# Shaping a nanobody for enhancer of rudimentary-like

The target is Protein enhancer of rudimentary-like, from Diptera.

Target sequence: MSHTILLVQPGACPQSRTFCDYESLNECMEGVCKSYEDHLKKLYPNKRTIKYEIGQLFDFIDTMRDICCLVYQKTTRTYAPFNKKWIKDKLYVMLRSAS

Starting nanobody, numbered sequentially along its chain: QLQLVESGGGLVQAGGSLRLSCTASGFSYRVGWFRQGPGKEREFVASIFSSGSFTYYADSVKGRFTISRDNAKNTLYLQMNSLKSEDTAVYYCATGSIGILLTIEFDFGKYWGKGTRVTVSS

Here is the predicted structure of the unmutated complex.
């Protein structure tokens, strides 16, 4: 629904800056989870099952030098920027989700 | 109460194909397939997020199996191609509980189907 651009600088090097775009905010939040889970697979390539709590995901996000997203606002036809705290709040809601 | 029902298992020759289905009474942001072979521990096969955009596969099935979901029908699918004898197992559909139990290999939450048996013969 709302096109979303995630902007990330994982470390201090400006050349590490990257972005990904998504068709919705929900897809973007899933993409953040996917990134953390890929990181865990690299750390523990021989583990058949890796379990993590949301606090570990938030700690991972906090290791990044910078992270924010731009979300398309239909009403203004502009992209609104949202910071790390907002991203964490949306992740919390999604991952808590009542089915 | 969330309920999961698997179907589509059967006997198939090596190299053949089967499509498994799982009907759920509700949505989770992630659902997946697990399997348990004779005398083995249950293992992760594949999972998919609610958007359908992100999937995970066990290395043993990558390239041969495809997970998909139809949210309008509350149905999860596993297309299994190029079946091998080591794919013989009871296949289970599973979803996470409320809370955070997310893994590269799906760690089972509260809800679990009864399974559907797949037997691959030579």
């Amino acid at each position: 629904m709302s096109h979303t651009i995630l902007l990330v600088q994982p470390g201090a090097c400006p050349q590490s800056r990257t972005f990904c775009d998504y068709e919705s905010l929900n897809e973007c939040m899933e993409g953040v989870c996917k990134s953390y889970e890929d990181h865990l697979k690299k750390l523990y390539p021989n583990k058949r099952t890796i379990k993590y709590e949301i606090g570990q995901l938030f700690d991972f996000i906090d290791t990044m030098r910078d992270i924010c997203c731009l979300v398309y606002q239909k009403t203004t036809r502009t992209y609104a920027p949202f910071n790390k705290k907002w991203i964490k709040d949306k992740l919390y809601v999604m991952l808590r989700s009542a089915s | 109460q969330l309920q999961l029902v698997e179907s589509g298992g059967g006997l198939v020759q090596a190299g053949g194909s089967l499509r498994l289905s799982c009907t759920a009474s509700g949505f989770s942001y992630r659902v997946g397939w697990f399997r348990q072979g004779p005398g083995k521990e249950r293992e992760f096969v594949a999972s998919i997020f609610s958007s359908g955009s992100f999937t995970y596969y066990a290395d043993s099935v990558k390239g041969r199996f495809t997970i998909s979901r139809d949210n309008a029908k509350n149905t999860l699918y596993l297309q299994m191609n190029s079946l091998k004898s080591e794919d013989t197992a009871v296949y289970y559909c599973a979803t996470g509980s409320i809370g955070i139990l997310l893994t590269i290999e799906f760690d089972f939450g509260k809800y679990w189907g009864k399974g559907t048996r797949v037997t691959v013969s030579s």

Every structure and binding outcome here comes from computation, and none has been measured.

## Charged contacts and the CDR2 loop

The first variant combines R30N, L101A and E105S. Binder R30 starts out in a salt bridge with target E37, while binder L101 and E105 rest against target K51 and T49, respectively. With these changes, predicted affinity falls sharply. No reliable binding mode emerges. Losing the salt bridge is a plausible cause, though any of the changes could contribute.

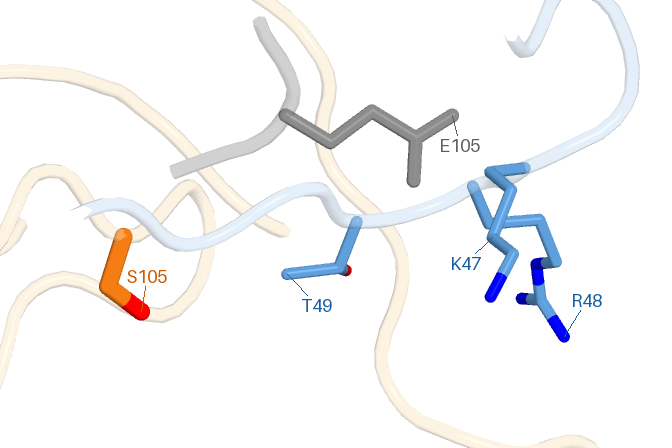
E105S near target K47, R48 and T49, with the variant overlaid on the earlier pose, the old side chain gray, the new one orange and target residues blue. These views use one predicted model apiece and draw its polar contacts as dashes; some don't hold up in repeat predictions, and the text doesn't count them.

S51N replaces a binder serine that hydrogen bonds to target E30, partly through backbone. If the binder takes this change, it is predicted to bind far less strongly. Its placement becomes uncertain, suggesting that asparagine's longer amide fits poorly where a compact hydroxyl meets the glutamate.

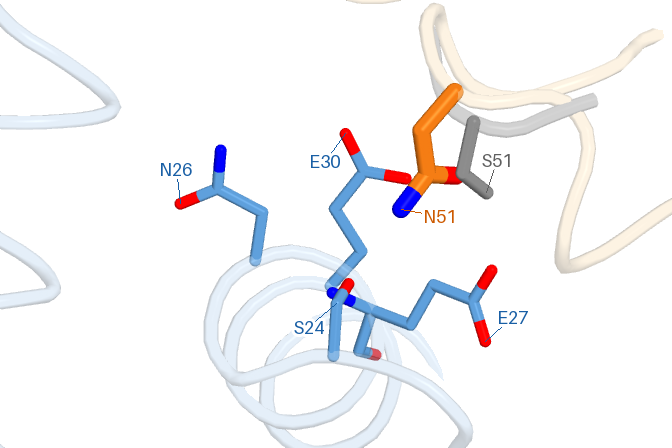
S51N beside target S24, N26, E27 and E30.

Next come S50Y and F54E. Binder S50 also hydrogen bonds to target E30, and binder F54 covers target Y22, E27, E30, G31 and K34. Against the incumbent, the best design so far, this variant loses heavily on predicted affinity. The glutamate may be repelled by the acidic patch, or the tyrosine may crowd it.

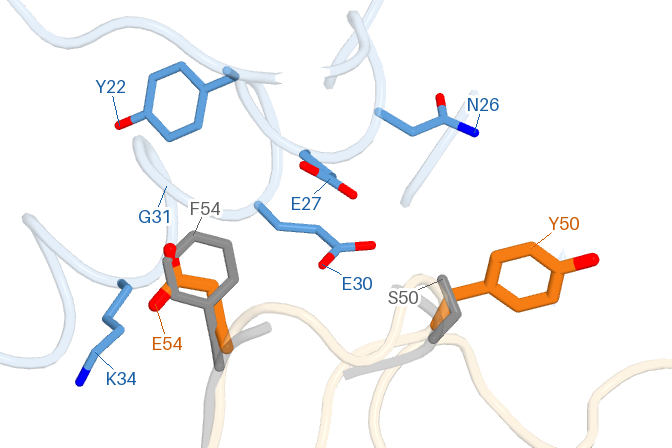
F54E and S50Y with target Y22, E27, E30 and K34.

F54N alters that same binder ring on its own. This variant is expected to bind much more weakly than the incumbent. It finds no convincing position despite adding no charge, which suggests that the ring's broad nonpolar face matters in itself.

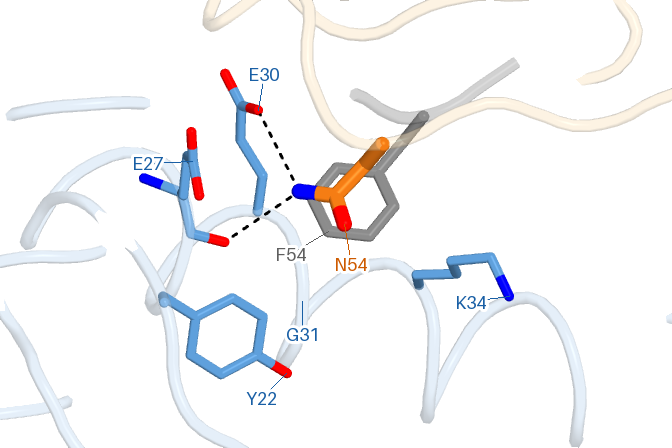
F54N among target Y22, E27, E30, G31 and K34.

F49R, I98L and I100W arrive together. Binder F49 lies against target E30, binder I98 grazes target R96 and S97, and binder I100 brushes target Y52, E53, I54 and R96. The trio is expected to weaken binding greatly. Lost aromatic packing or tryptophan's bulk could be responsible, but there is no dependable structure to inspect.

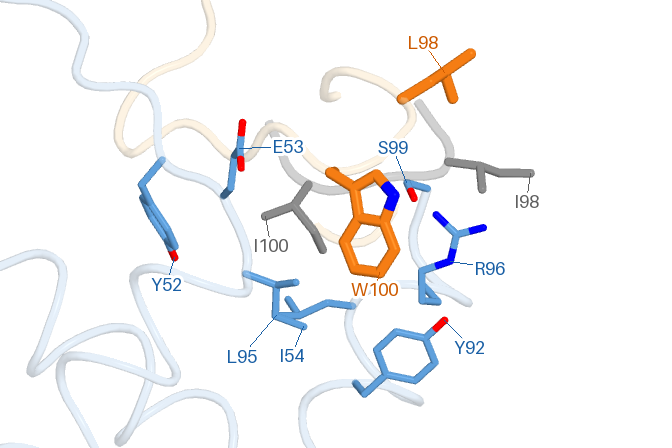
I100W and I98L near target Y52, I54, Y92, L95 and R96.

S51N returns with Y56D, altering both the serine bonded to target E30 and a binder tyrosine that leans on target K34 and E37, hydrogen bonding to the latter. With the pair in place, computed affinity drops steeply. S51N has a similar effect alone, so this says little about Y56D.

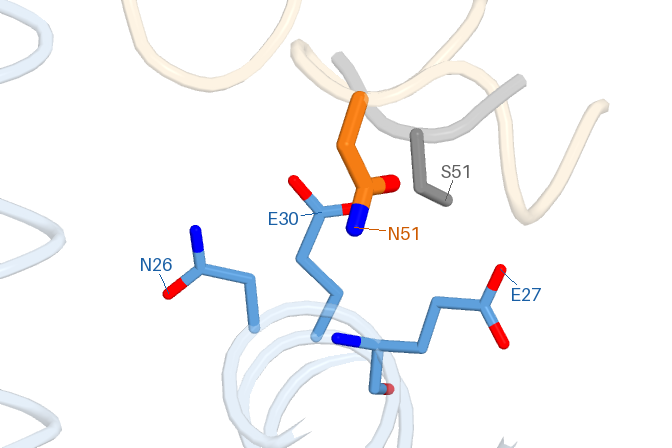
S51N facing target N26, E27 and E30.

S51T adds a methyl group to that same serine beside target E30. Changed this way, the binder is predicted to bind more strongly, and it becomes the incumbent. Threonine keeps the hydrogen bonding and now nestles against target N26, E27 and E30. Elsewhere, binder S28 gains contact with target A98. The likely advantage is extra packing surface without sacrificing the hydroxyl.

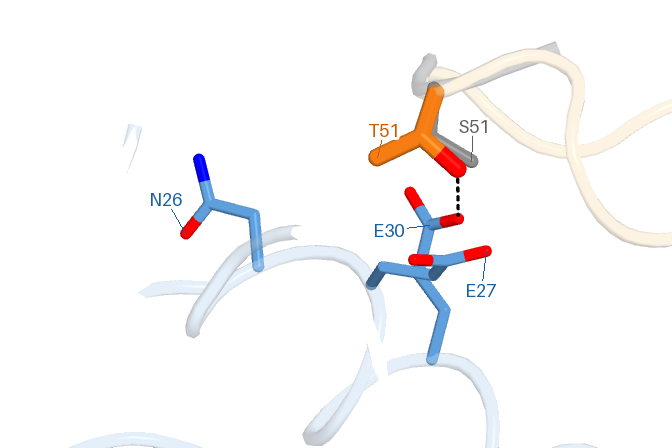
S51T facing target N26, E27 and E30.

## CDR1 and its neighbors along the target helices

Y29I, R30M and I98F replace the binder arginine paired with target E37, plus a tyrosine and an isoleucine that both now touch target L95 and A98. Against the incumbent, the variant loses by a wide margin on modelled affinity. Its contacts are uncertain, but methionine cannot form a salt bridge, so the missing charge is again a suspect.

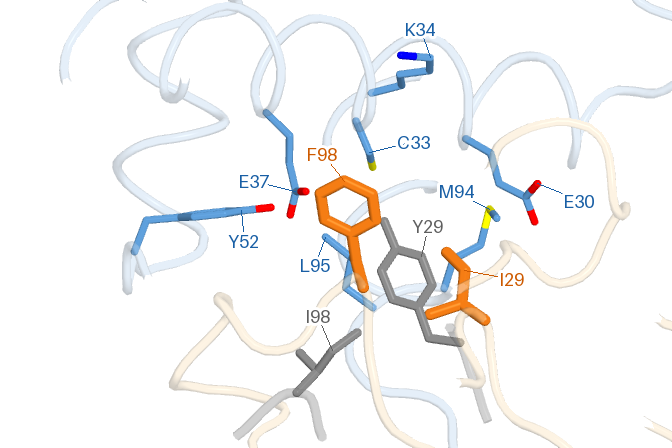
Y29I and I98F near target C33, Y52, M94 and L95.

Another variant carries Y29W, Y56D and I100Y. Binder Y29 sits on target L95 and A98, binder Y56 touches target K34 and hydrogen bonds to target E37, and binder I100 has no consistent partner. This variant is predicted to bind about as well as the incumbent, which stays in place. The tryptophan meets target M94 and L95, the aspartate forms a salt bridge with target K41, and the new tyrosine skims target I50. The new charge pair may offset the contacts lost at binder position 56.

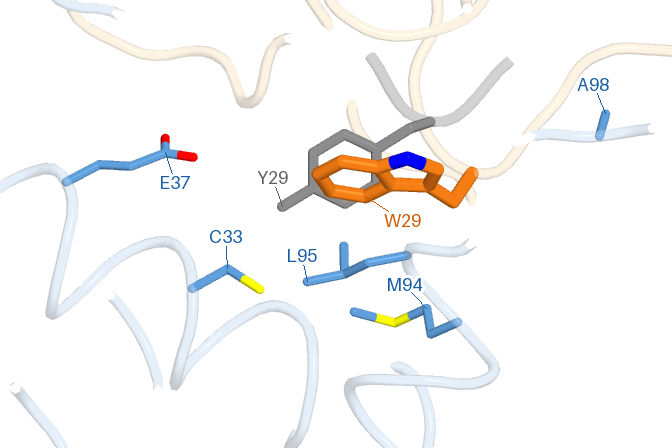
Y29W with target C33, E37, M94, L95 and A98.

F49E and S53Y swap out the binder ring lying on target E30 and a serine that touches and hydrogen bonds to target E27. Together they are expected to weaken binding severely. No clear complex forms in the prediction. Placing a carboxylate beside target E30 probably causes repulsion, though the tyrosine may contribute too.

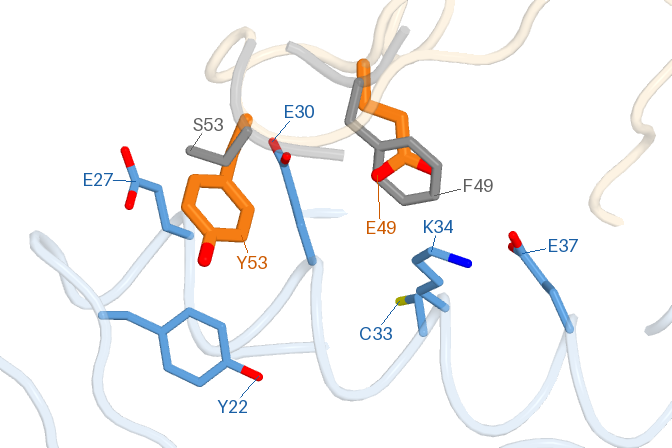
F49E and S53Y near target Y22, E27, E30 and K34.

F49Q and E105D alter the same ring over target E30 and a binder glutamate that now forms a salt bridge with target K51. With these substitutions, predicted affinity plunges. Every polar replacement tried at binder position 49, whether positive, negative or neutral, accompanies a large loss. That hints at a need for the ring, although none is tested alone.

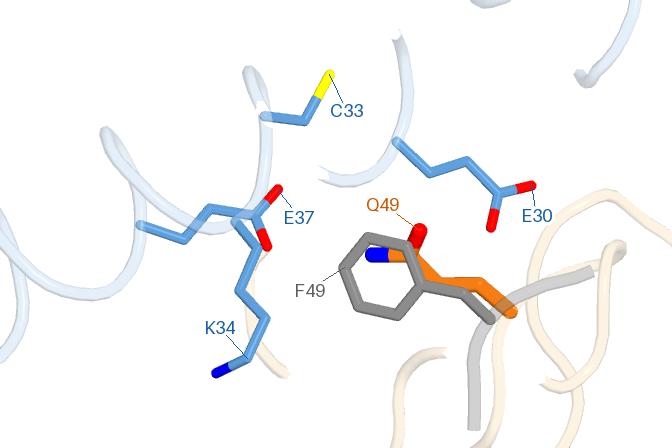
F49Q beside target E30, C33, K34 and E37.

Y29F, F54I and F106Q follow. Binder Y29 contacts target L95 and A98, binder F54 spans the patch around target G31, and binder F106 has no stable contact. If it takes all three, the binder is predicted to bind much less strongly. Given the F54N result, a reasonable guess is that branched isoleucine cannot stand in for a flat ring.

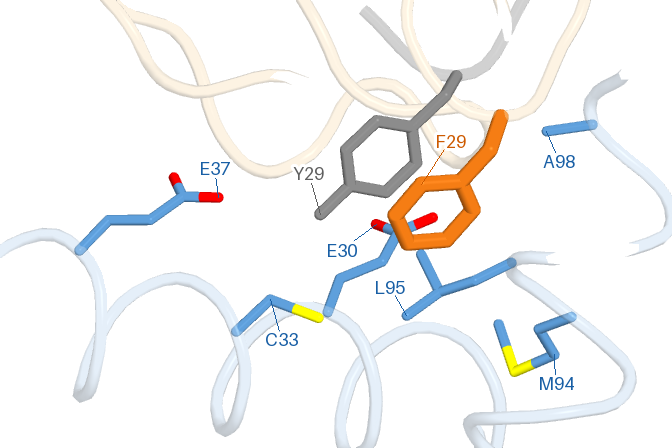
Y29F with target C33, M94, L95 and A98.

T51N and S97D replace the binder threonine set against target N26, E27 and E30, and a serine just within reach of target A98. The variant falls far behind the incumbent on computed affinity. It cannot be placed reliably, echoing S51N and pointing toward the lost hydroxyl without clearing S97D.

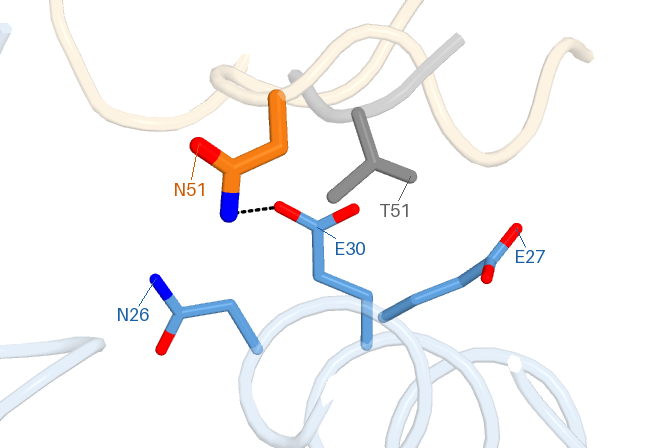
T51N next to target N26, E27 and E30.

Y29F now appears with S50L and D107G. Binder Y29 rests on target L95 and A98, binder S50 hydrogen bonds to target E30, and binder D107 makes no lasting contact. This variant is predicted to bind more strongly than the incumbent, and all three changes carry forward.

The binder shifts, bringing its F29 against target E30, C33, M94 and L95. Its L50 keeps the backbone hydrogen bond to target E30, so the hydroxyl there seems dispensable. Binder F106 reaches target T49, while binder F54 leaves target E27. Phenylalanine may suit the largely nonpolar patch around target M94, but no single change can claim the gain, and the contacts reveal no role for D107G.

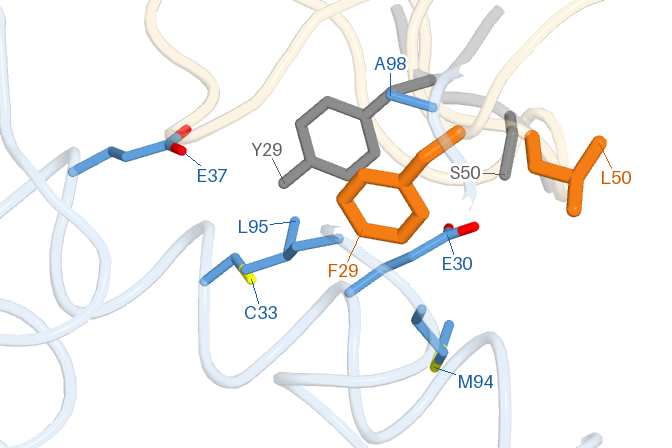
Y29F and S50L among target E30, C33, M94 and L95.

## The CDR2 tip and the CDR3 contacts

T51R and F54G replace the binder threonine bonded to target E30 and the ring now covering target E30, G31 and K34. They are expected to weaken binding drastically. Arginine might look suited to an acidic surface, but it may be too large here, and glycine leaves no side chain to pack.

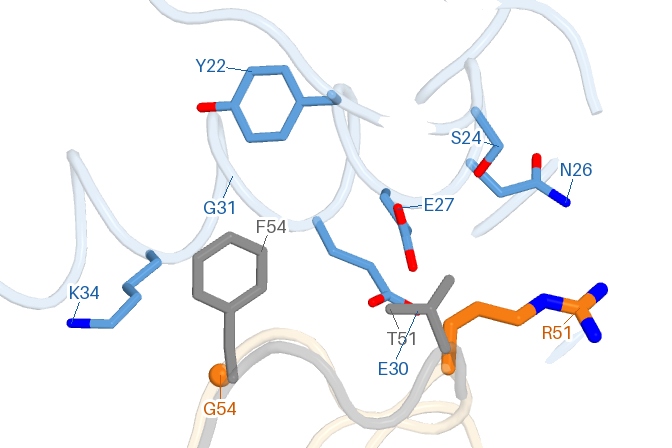
T51R and F54G near target N26, E27, E30, G31 and K34.

F54A and T103F alter that ring and a binder threonine in glancing contact with target I50 and K51. With this pair, modelled affinity falls a long way, and the binding geometry is unresolved. Alanine probably covers too little of the target helix, and a new ring in CDR3 does not make up the difference.

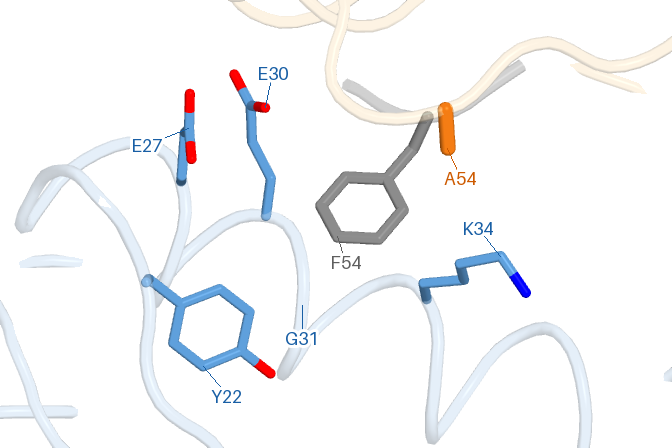
F54A with target Y22, E27, E30, G31 and K34.

T51P and F106Y act on the binder threonine beside target N26, E27 and E30, and the phenylalanine touching target T49. Against the incumbent, this variant loses badly on predicted affinity. Proline lacks both a hydroxyl and a backbone NH, so it likely disrupts hydrogen bonding to target E30. The effect of F106Y cannot be separated out.

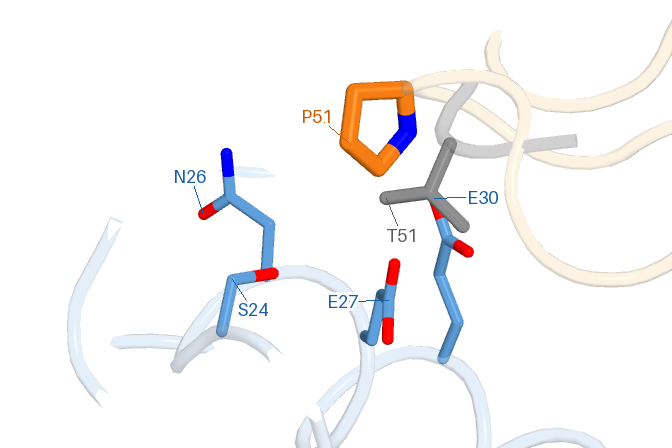
T51P beside target S24, N26, E27 and E30.

S53R and I100L replace the binder serine hydrogen bonded to target E27 and an isoleucine that only grazes target Y52. With both changes, the binder is predicted to bind more strongly, making this the new incumbent. The arginine forms a salt bridge with target E27 and lies along target Y22. The leucine settles against target I54, Y92 and R96. Charge pairing and better nonpolar packing are both plausible sources of the gain.

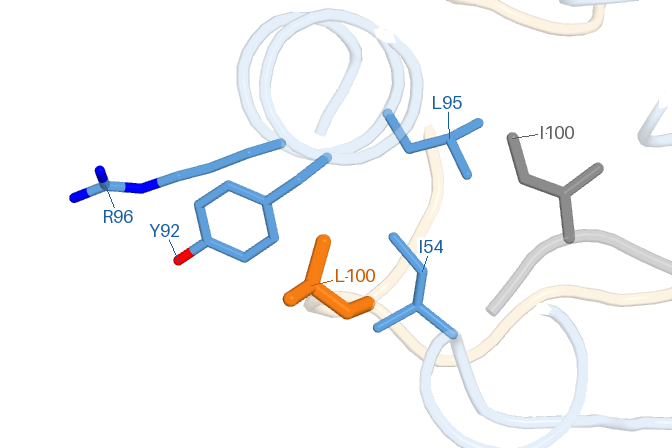
I100L near target I54, Y92, L95 and R96, with the old binder overlaid on the new pose.

R30N and F54I change the binder arginine paired with target E37 and the ring against target Y22, E30, G31 and K34. The variant is expected to bind far more weakly than the incumbent. No trustworthy arrangement appears, probably because a salt bridge and a broad packing surface disappear together.

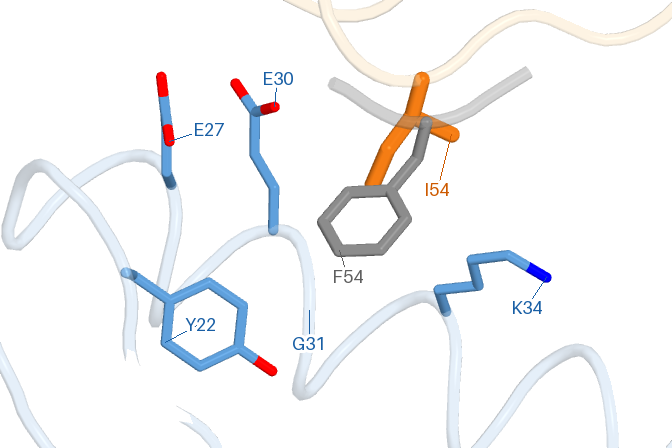
F54I among target Y22, E27, E30, G31 and K34.

## The whole interface

The best design overall carries Y29F, S50L, S51T, S53R, I100L and D107G. It is predicted to bind far better than the starting nanobody, with moderate confidence in the modelled interface.

Final sequence: QLQLVESGGGLVQAGGSLRLSCTASGFSFRVGWFRQGPGKEREFVASIFLTGRFTYYADSVKGRFTISRDNAKNTLYLQMNSLKSEDTAVYYCATGSIGLLLTIEFGFGKYWGKGTRVTVSS

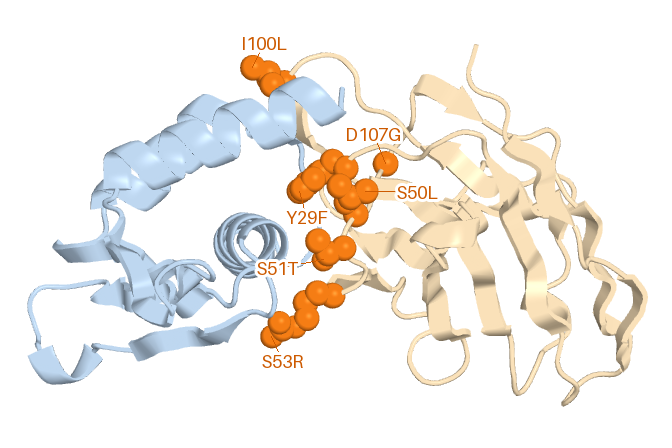
The final complex, with the target pale blue, the binder pale orange and side chains that differ from the start as orange spheres.

The predictions favor a close fit to the target helix bearing E27, E30 and E37. The clearest preferences, each supported by a single change, are threonine at binder position 51, for hydrogen bonding plus packing, and phenylalanine at 54, for its flat surface. Evidence from combined changes supports keeping binder F49 and using arginines at binder positions 30 and 53 to pair with target E37 and E27. Binder position 50 can be leucine, which retains the backbone hydrogen bond.

Around target Y92, M94 and L95, the favored design offers nonpolar side chains, its F29 and L100. Binder L102 and I104 add packing and backbone hydrogen bonds with target Y52 and I50, respectively, though neither is varied. Binder Y56 contacts target K34 and E37 but appears more negotiable.

The predictions argue against replacing binder F54, giving up the small hydroxyl side chain at binder position 51, making binder F49 polar or neutralizing binder R30. New acidic side chains beside target E30 also look best avoided.